# Mutating a minibinder against PhiA

The target is the cell wall protein PhiA from Diaporthales, possibly a single domain of it.

Target sequence: MNSNILSIIAFLGVASAAPHMQTRSTIAAYEQFGLTALRSGAAVHQQPFQAYNGGILAGSAAQNASCDLGVDSAIAAFYLSDDGSMNLYSTDAPTQTTFVDASGMGQGVFQFTTGAQPMSNNGQRSNFTLDASNDLTFNGAGFLACPYLSNSWSIWVDTGAANPAGHTDCVGIVVRATKLDNAVSCQYTSSS

Starting binder: QDDSDDLSFADELYFQAARAYLKENGFEGEAAEEFMEEFRKELKKGDLEAAFKLIEEFLEENR

Every structure and binding effect described here is a computational prediction, not a measurement.

## E56Y

E56, in the binder's third helix, rests against the target's M105. Changing it to tyrosine yields a binder predicted to be equivalent to the starting design, which remains the current lead. The tyrosine keeps that contact and hydrogen-bonds to target N122, while binder Q16 loses its bond to target H167. Gain and loss may cancel.

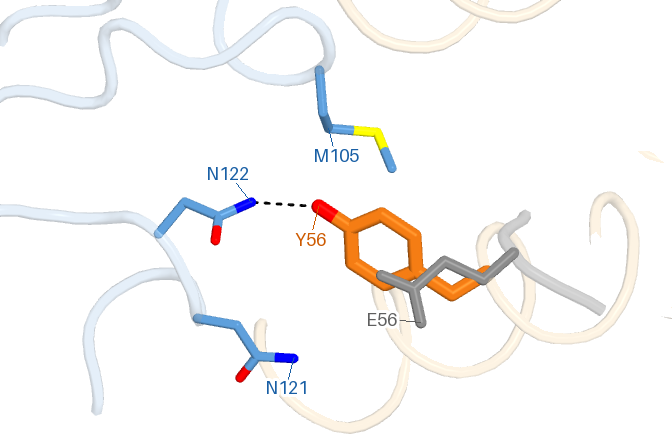
E56Y near target M105, N121 and N122, with the old side chain gray, the new one orange and target residues blue. Each close-up shows one of several predicted models, with close polar atoms joined by dashes; the text follows the consensus of the predictions, so the two can differ.

## S8G and L48P

Binder S8, in the loop before helix 1, touches target N53 and hydrogen-bonds to the backbone of target S191. L48, in helix 3, lies against target M119 and S120. With both mutations, the binder is expected to bind much as before, so the lead stands. Glycine only grazes N53, while proline keeps leucine's partners and adds target P118. Binder Y14 and Q16 also lose their hydrogen bonds to the target, suggesting that these are dispensable.

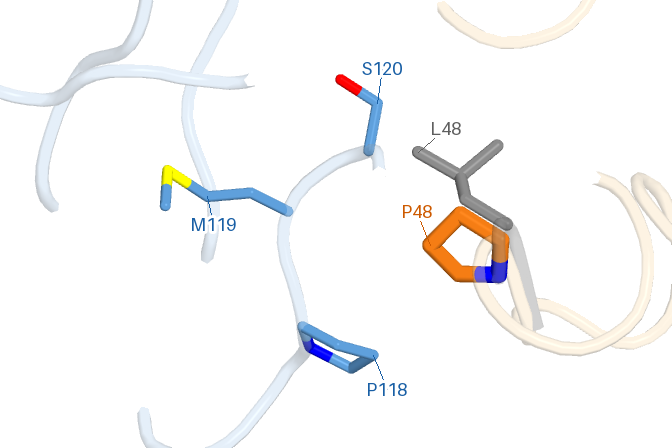
L48P beside target P118, M119 and S120.

## L13D and Y21V

In binder helix 1, L13 contacts target W156, and Y21 covers target G104 and M105. This mutant's predicted binding is sharply diminished, and it is discarded. No reliable bound structure emerges. A charge beside tryptophan could be costly, as could removing the ring over M105, but the effects cannot be separated.

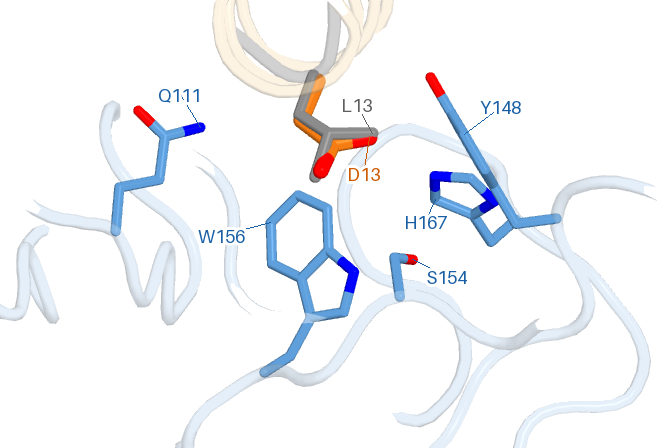
L13D with target Q111, Y148, S154, W156 and H167.

## L13Q

Binder L13, the leucine against target W156, now changes alone. The predicted outcome is a gain of affinity, and this mutant becomes the current lead. Glutamine still lies against W156 and adds a hydrogen bond to target Q111. Nearby, binder F9 gains a backbone bond to target N53, although Q16 loses its bond to target H167. Glutamine probably suits the site because its methylene groups can cover the ring while its neutral amide reaches a polar partner.

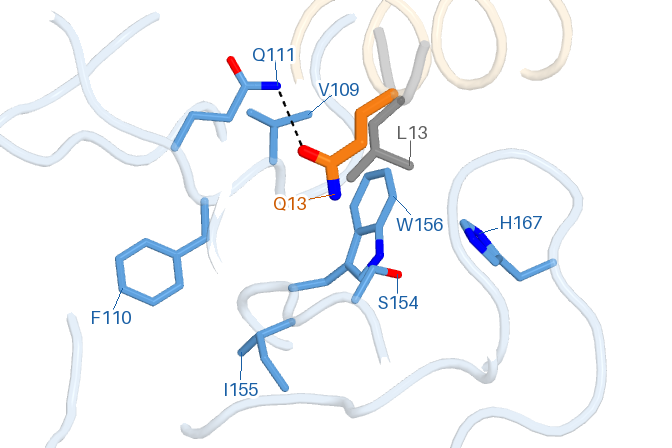
L13Q among target residues including Q111 and W156.

## F9M and A20G

In binder helix 1, F9 nestles among the target's Y52, N53, G55, L57, Y148 and S154, while A20 touches target A165. Relative to the current lead, the pair makes the modelled interaction weaker and is dropped. Methionine reaches the same neighbors but loses the backbone bond to N53, and glycine only skims the surface. A flexible chain may fill this site less well than a ring, and glycine may loosen the helix; either could be responsible.

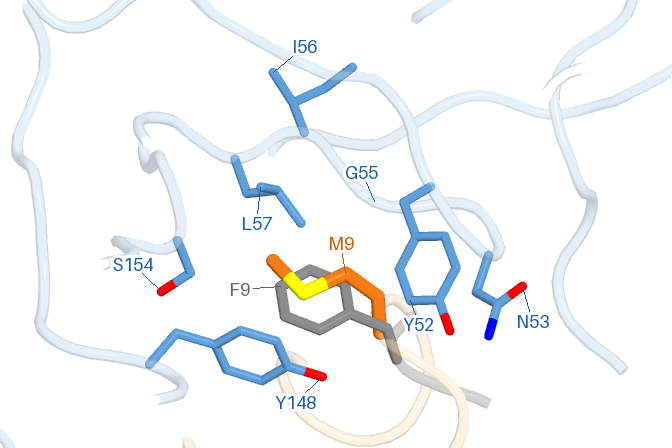
F9M among target residues including Y52, L57 and Y148.

## E30P

E30, in binder helix 2, has no lasting contact with the target. Following its mutation to proline, predicted binding is essentially unaltered, and the lead stays. Proline makes no steady contact either, so the position probably lies outside the interface.

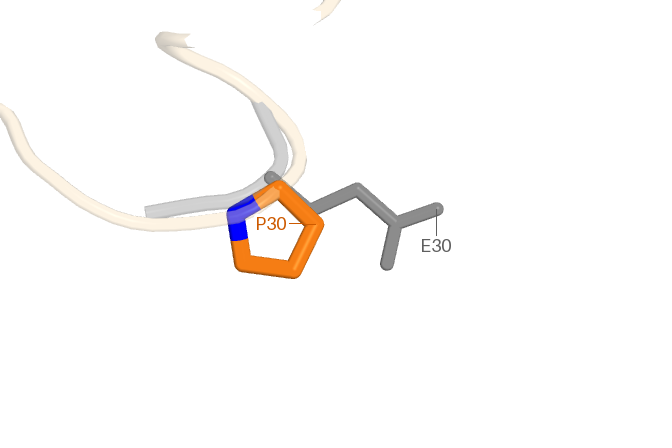
E30P, with no target residue close enough to draw.

## A18G and F52Y

A18, in binder helix 1, just brushes target M105, while F52, in helix 3, presses against target M105 and S120. Together, the mutations yield a binder computed to match the current lead, and neither is kept. Glycine remains marginal. Tyrosine preserves the ring's contacts, reaches target N122 and hydrogen-bonds to target D101. That bond may merely repay the cost of taking polar groups out of water.

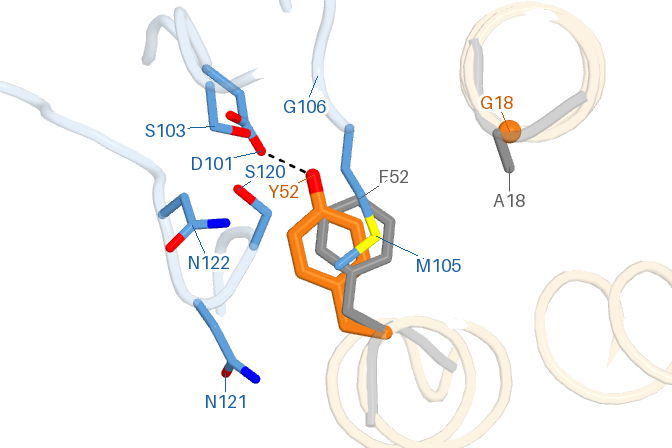
F52Y and A18G near target residues including D101, M105 and S120.

## A17Q and L48Y

Binder A17 sits against target Q107 from helix 1, and L48 against target S120 from helix 3. With these mutations, the binder is predicted to bind far less avidly, and the lead is retained. Glutamine reaches target V109, W156 and the backbone of G106, while tyrosine meets target P118 and hydrogen-bonds to S191. Meanwhile, binder F9 and Y14 lose their bonds to target N53 and D101. The added bulk may shift the binder, though which mutation matters is unresolved.

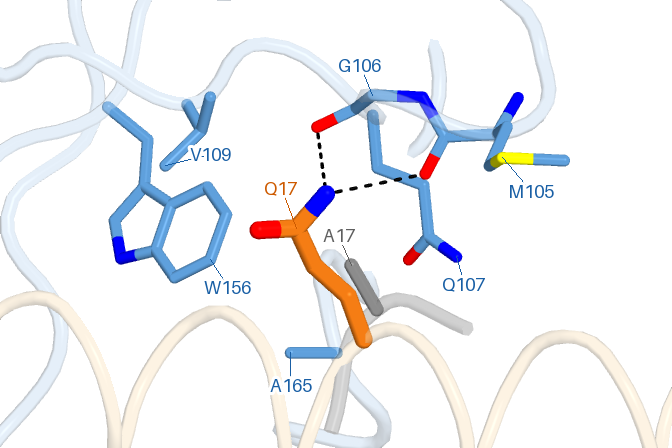
A17Q near target residues including G106, Q107, V109 and W156.

## E56Y with Q13 in place

Binder E56 still touches target M105, and tyrosine is now tried on the lead carrying Q13. The mutant's predicted binding is preserved, so the lead is unchanged. Tyrosine again keeps M105 and bonds to target N122. No other contact is lost this time, which suggests that the bond is worth little by itself.

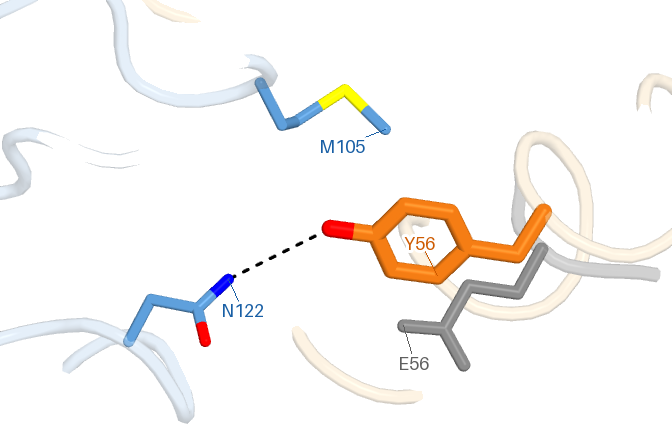
E56Y beside target M105 and N122.

## Y14R and E49R

Y14, in binder helix 1, contacts target F99, V109 and Q111 and hydrogen-bonds to D101. E49, in helix 3, touches target N121. The prediction is no real change in affinity, and the pair is set aside. R14 trades the ring's contacts for hydrogen bonds to target Q111 and S120, while R49 has no steady partner. Despite its many neighbors, the tyrosine appears replaceable.

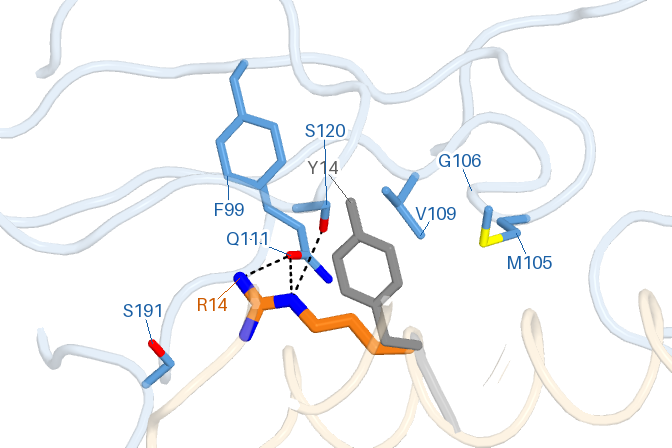
Y14R among target residues including F99, Q111 and S120.

## I55V

I55, in binder helix 3, leans on target M105. Relative to the current lead, valine makes the modelled interaction neither stronger nor weaker and is not adopted. It still reaches M105, so isoleucine's extra carbon seems unnecessary.

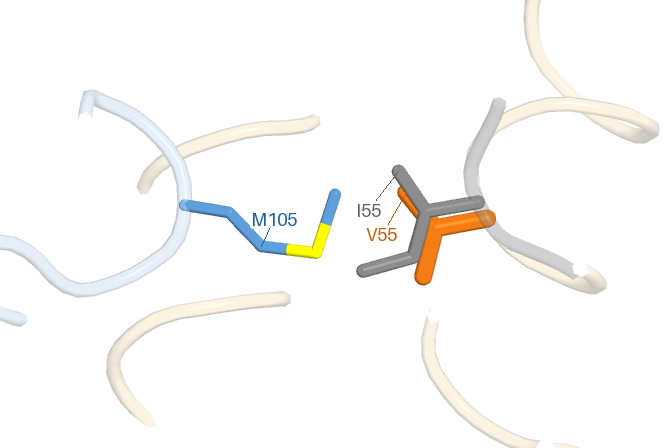
I55V next to target M105.

## S8G and Q13P

Binder S8 hydrogen-bonds to the backbone of target S191, while Q13 bonds to target Q111 and covers W156. Following these mutations, predicted binding is greatly reduced, and the lead holds. The mutant has no dependable bound structure. Since S8G was tolerated alongside L48P, proline is the likelier cause: it removes glutamine's amide and cannot donate the backbone hydrogen bond that a helix normally uses.

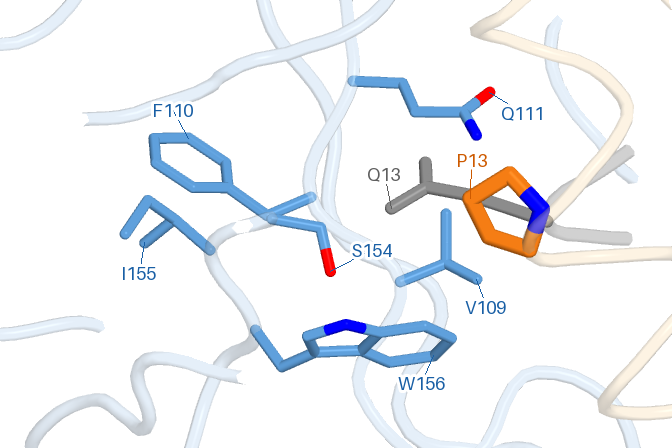
Q13P with target residues including Q111 and W156.

## Y14H and E24M

In binder helix 1, Y14 spans target F99, V109 and Q111 and bonds to D101, while E24 hydrogen-bonds to target Q107. The mutations yield a binder predicted to equal the current lead, which stays. Histidine hydrogen-bonds to Q111, methionine only grazes Q107, and binder E56 gains a bond to target N121. Neither original side chain seems essential, although opposing effects could cancel.

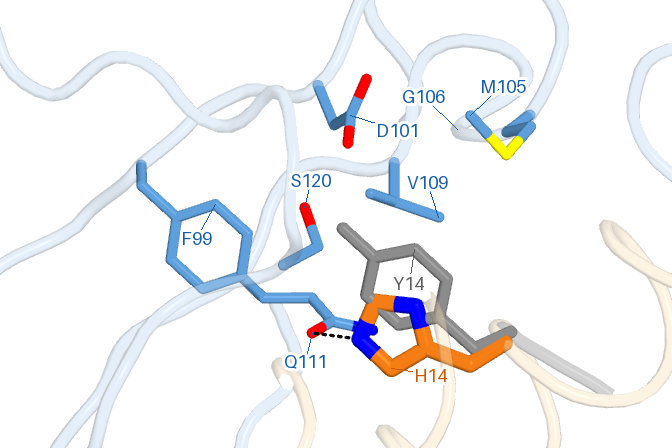
Y14H near target residues including F99, D101 and Q111.

## Y14N and E56Y

These mutations replace the binder's tyrosine beside target F99, D101, V109 and Q111, and its glutamate against target M105. With both, the binder is predicted to bind more avidly, and it becomes the current lead. N14 hydrogen-bonds to Q111, while Y56 contacts target M105 and N121 and bonds to N122.

E56Y alone was neutral, which points to Y14N or the combination, but Y14N is never tested alone. Arginine and histidine also bonded to Q111 without a gain in their mutants, so that bond does not fully explain the result. Asparagine's smaller size may help.

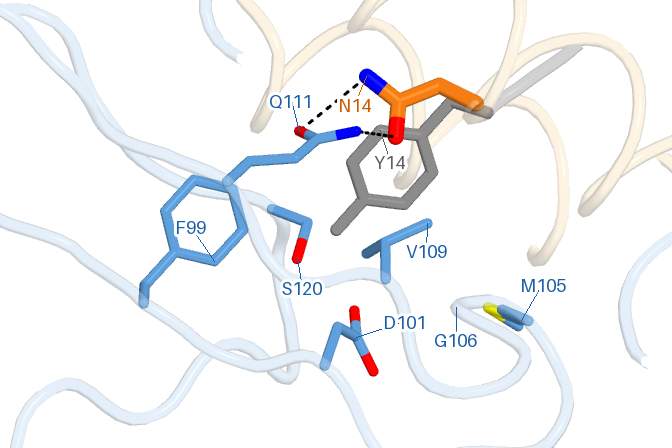
Y14N among target residues including D101, V109 and Q111.

## E24D and L48Q

Binder E24 hydrogen-bonds to target Q107, and L48 rests on target M119 and S120. This mutant's computed binding is diminished, so it is not kept. The shorter aspartate loses the bond, and glutamine only skims the target's loops. E24M lost that bond without an overall penalty, so the loss of snug nonpolar packing at position 48 is the likelier explanation, though unproven.

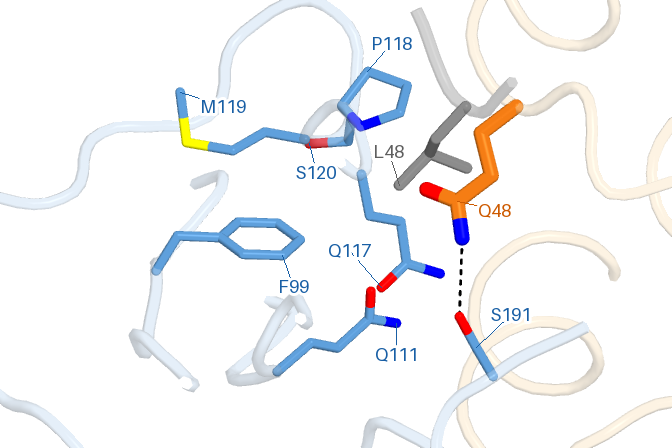
L48Q near target residues including P118, M119 and S120.

## F9G and Q13Y

Binder F9 fills the site formed by target Y52, G55, L57, Y148 and S154, and Q13 bridges target Q111 and W156. The predicted outcome is a large loss of affinity, leaving the lead in place. No credible complex is obtained. Glycine would leave the site empty, and tyrosine might crowd W156; either could suffice.

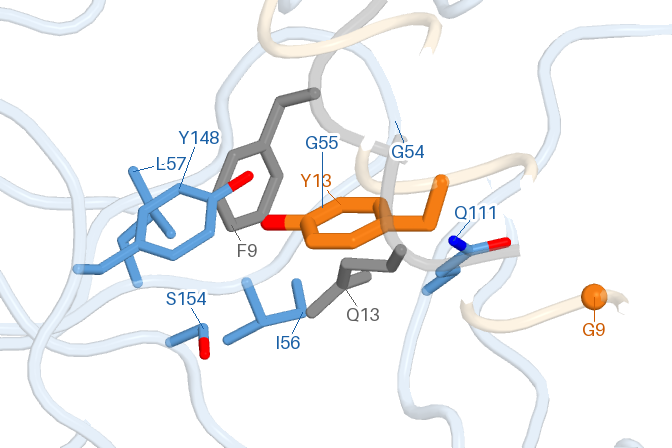
Q13Y and F9G with target residues including L57, Q111 and Y148.

## The final design

The best design carries L13Q, Y14N and E56Y. It is predicted to bind far better than the start, with a confidently modelled interface.

Final binder: QDDSDDLSFADEQNFQAARAYLKENGFEGEAAEEFMEEFRKELKKGDLEAAFKLIYEFLEENR

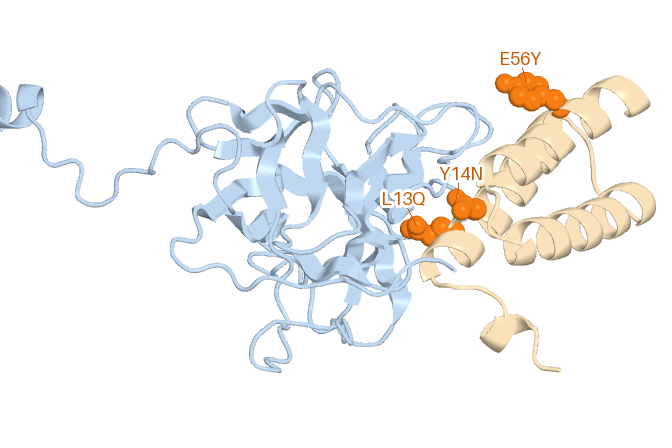
The final complex, with the target pale blue, the binder pale orange and the mutated side chains as orange spheres.

## What PhiA wants from a binder

The predictions favor a first helix anchored on the target's strands. That means phenylalanine at binder position 9, among target Y52, L57 and Y148, and glutamine at 13, reaching both W156 and Q111. Q13 is the only improvement isolated by a single mutation. Binder A10, never varied, bonds through its backbone to target N53 and Q111. Position 14 accepts several polar side chains, with asparagine favored in combination with Y56.

The target's loops appear to suit nonpolar and aromatic surfaces. Binder Y21, F52, I55 and Y56 gather around target M105, while a compact nonpolar residue at 48 meets M119 and S120. Alanines at 17 and 20 sit close against target Q107 and A165.

The predictions argue against replacing F9 or Y21 with smaller or more flexible residues, against aspartate, proline or tyrosine at 13, and against glutamine at 17, glycine at 20, or tyrosine or glutamine at 48. All these warnings come from paired mutations, so individual blame is uncertain. Extra hydrogen bonds to the target's loops do not by themselves promise better predicted binding.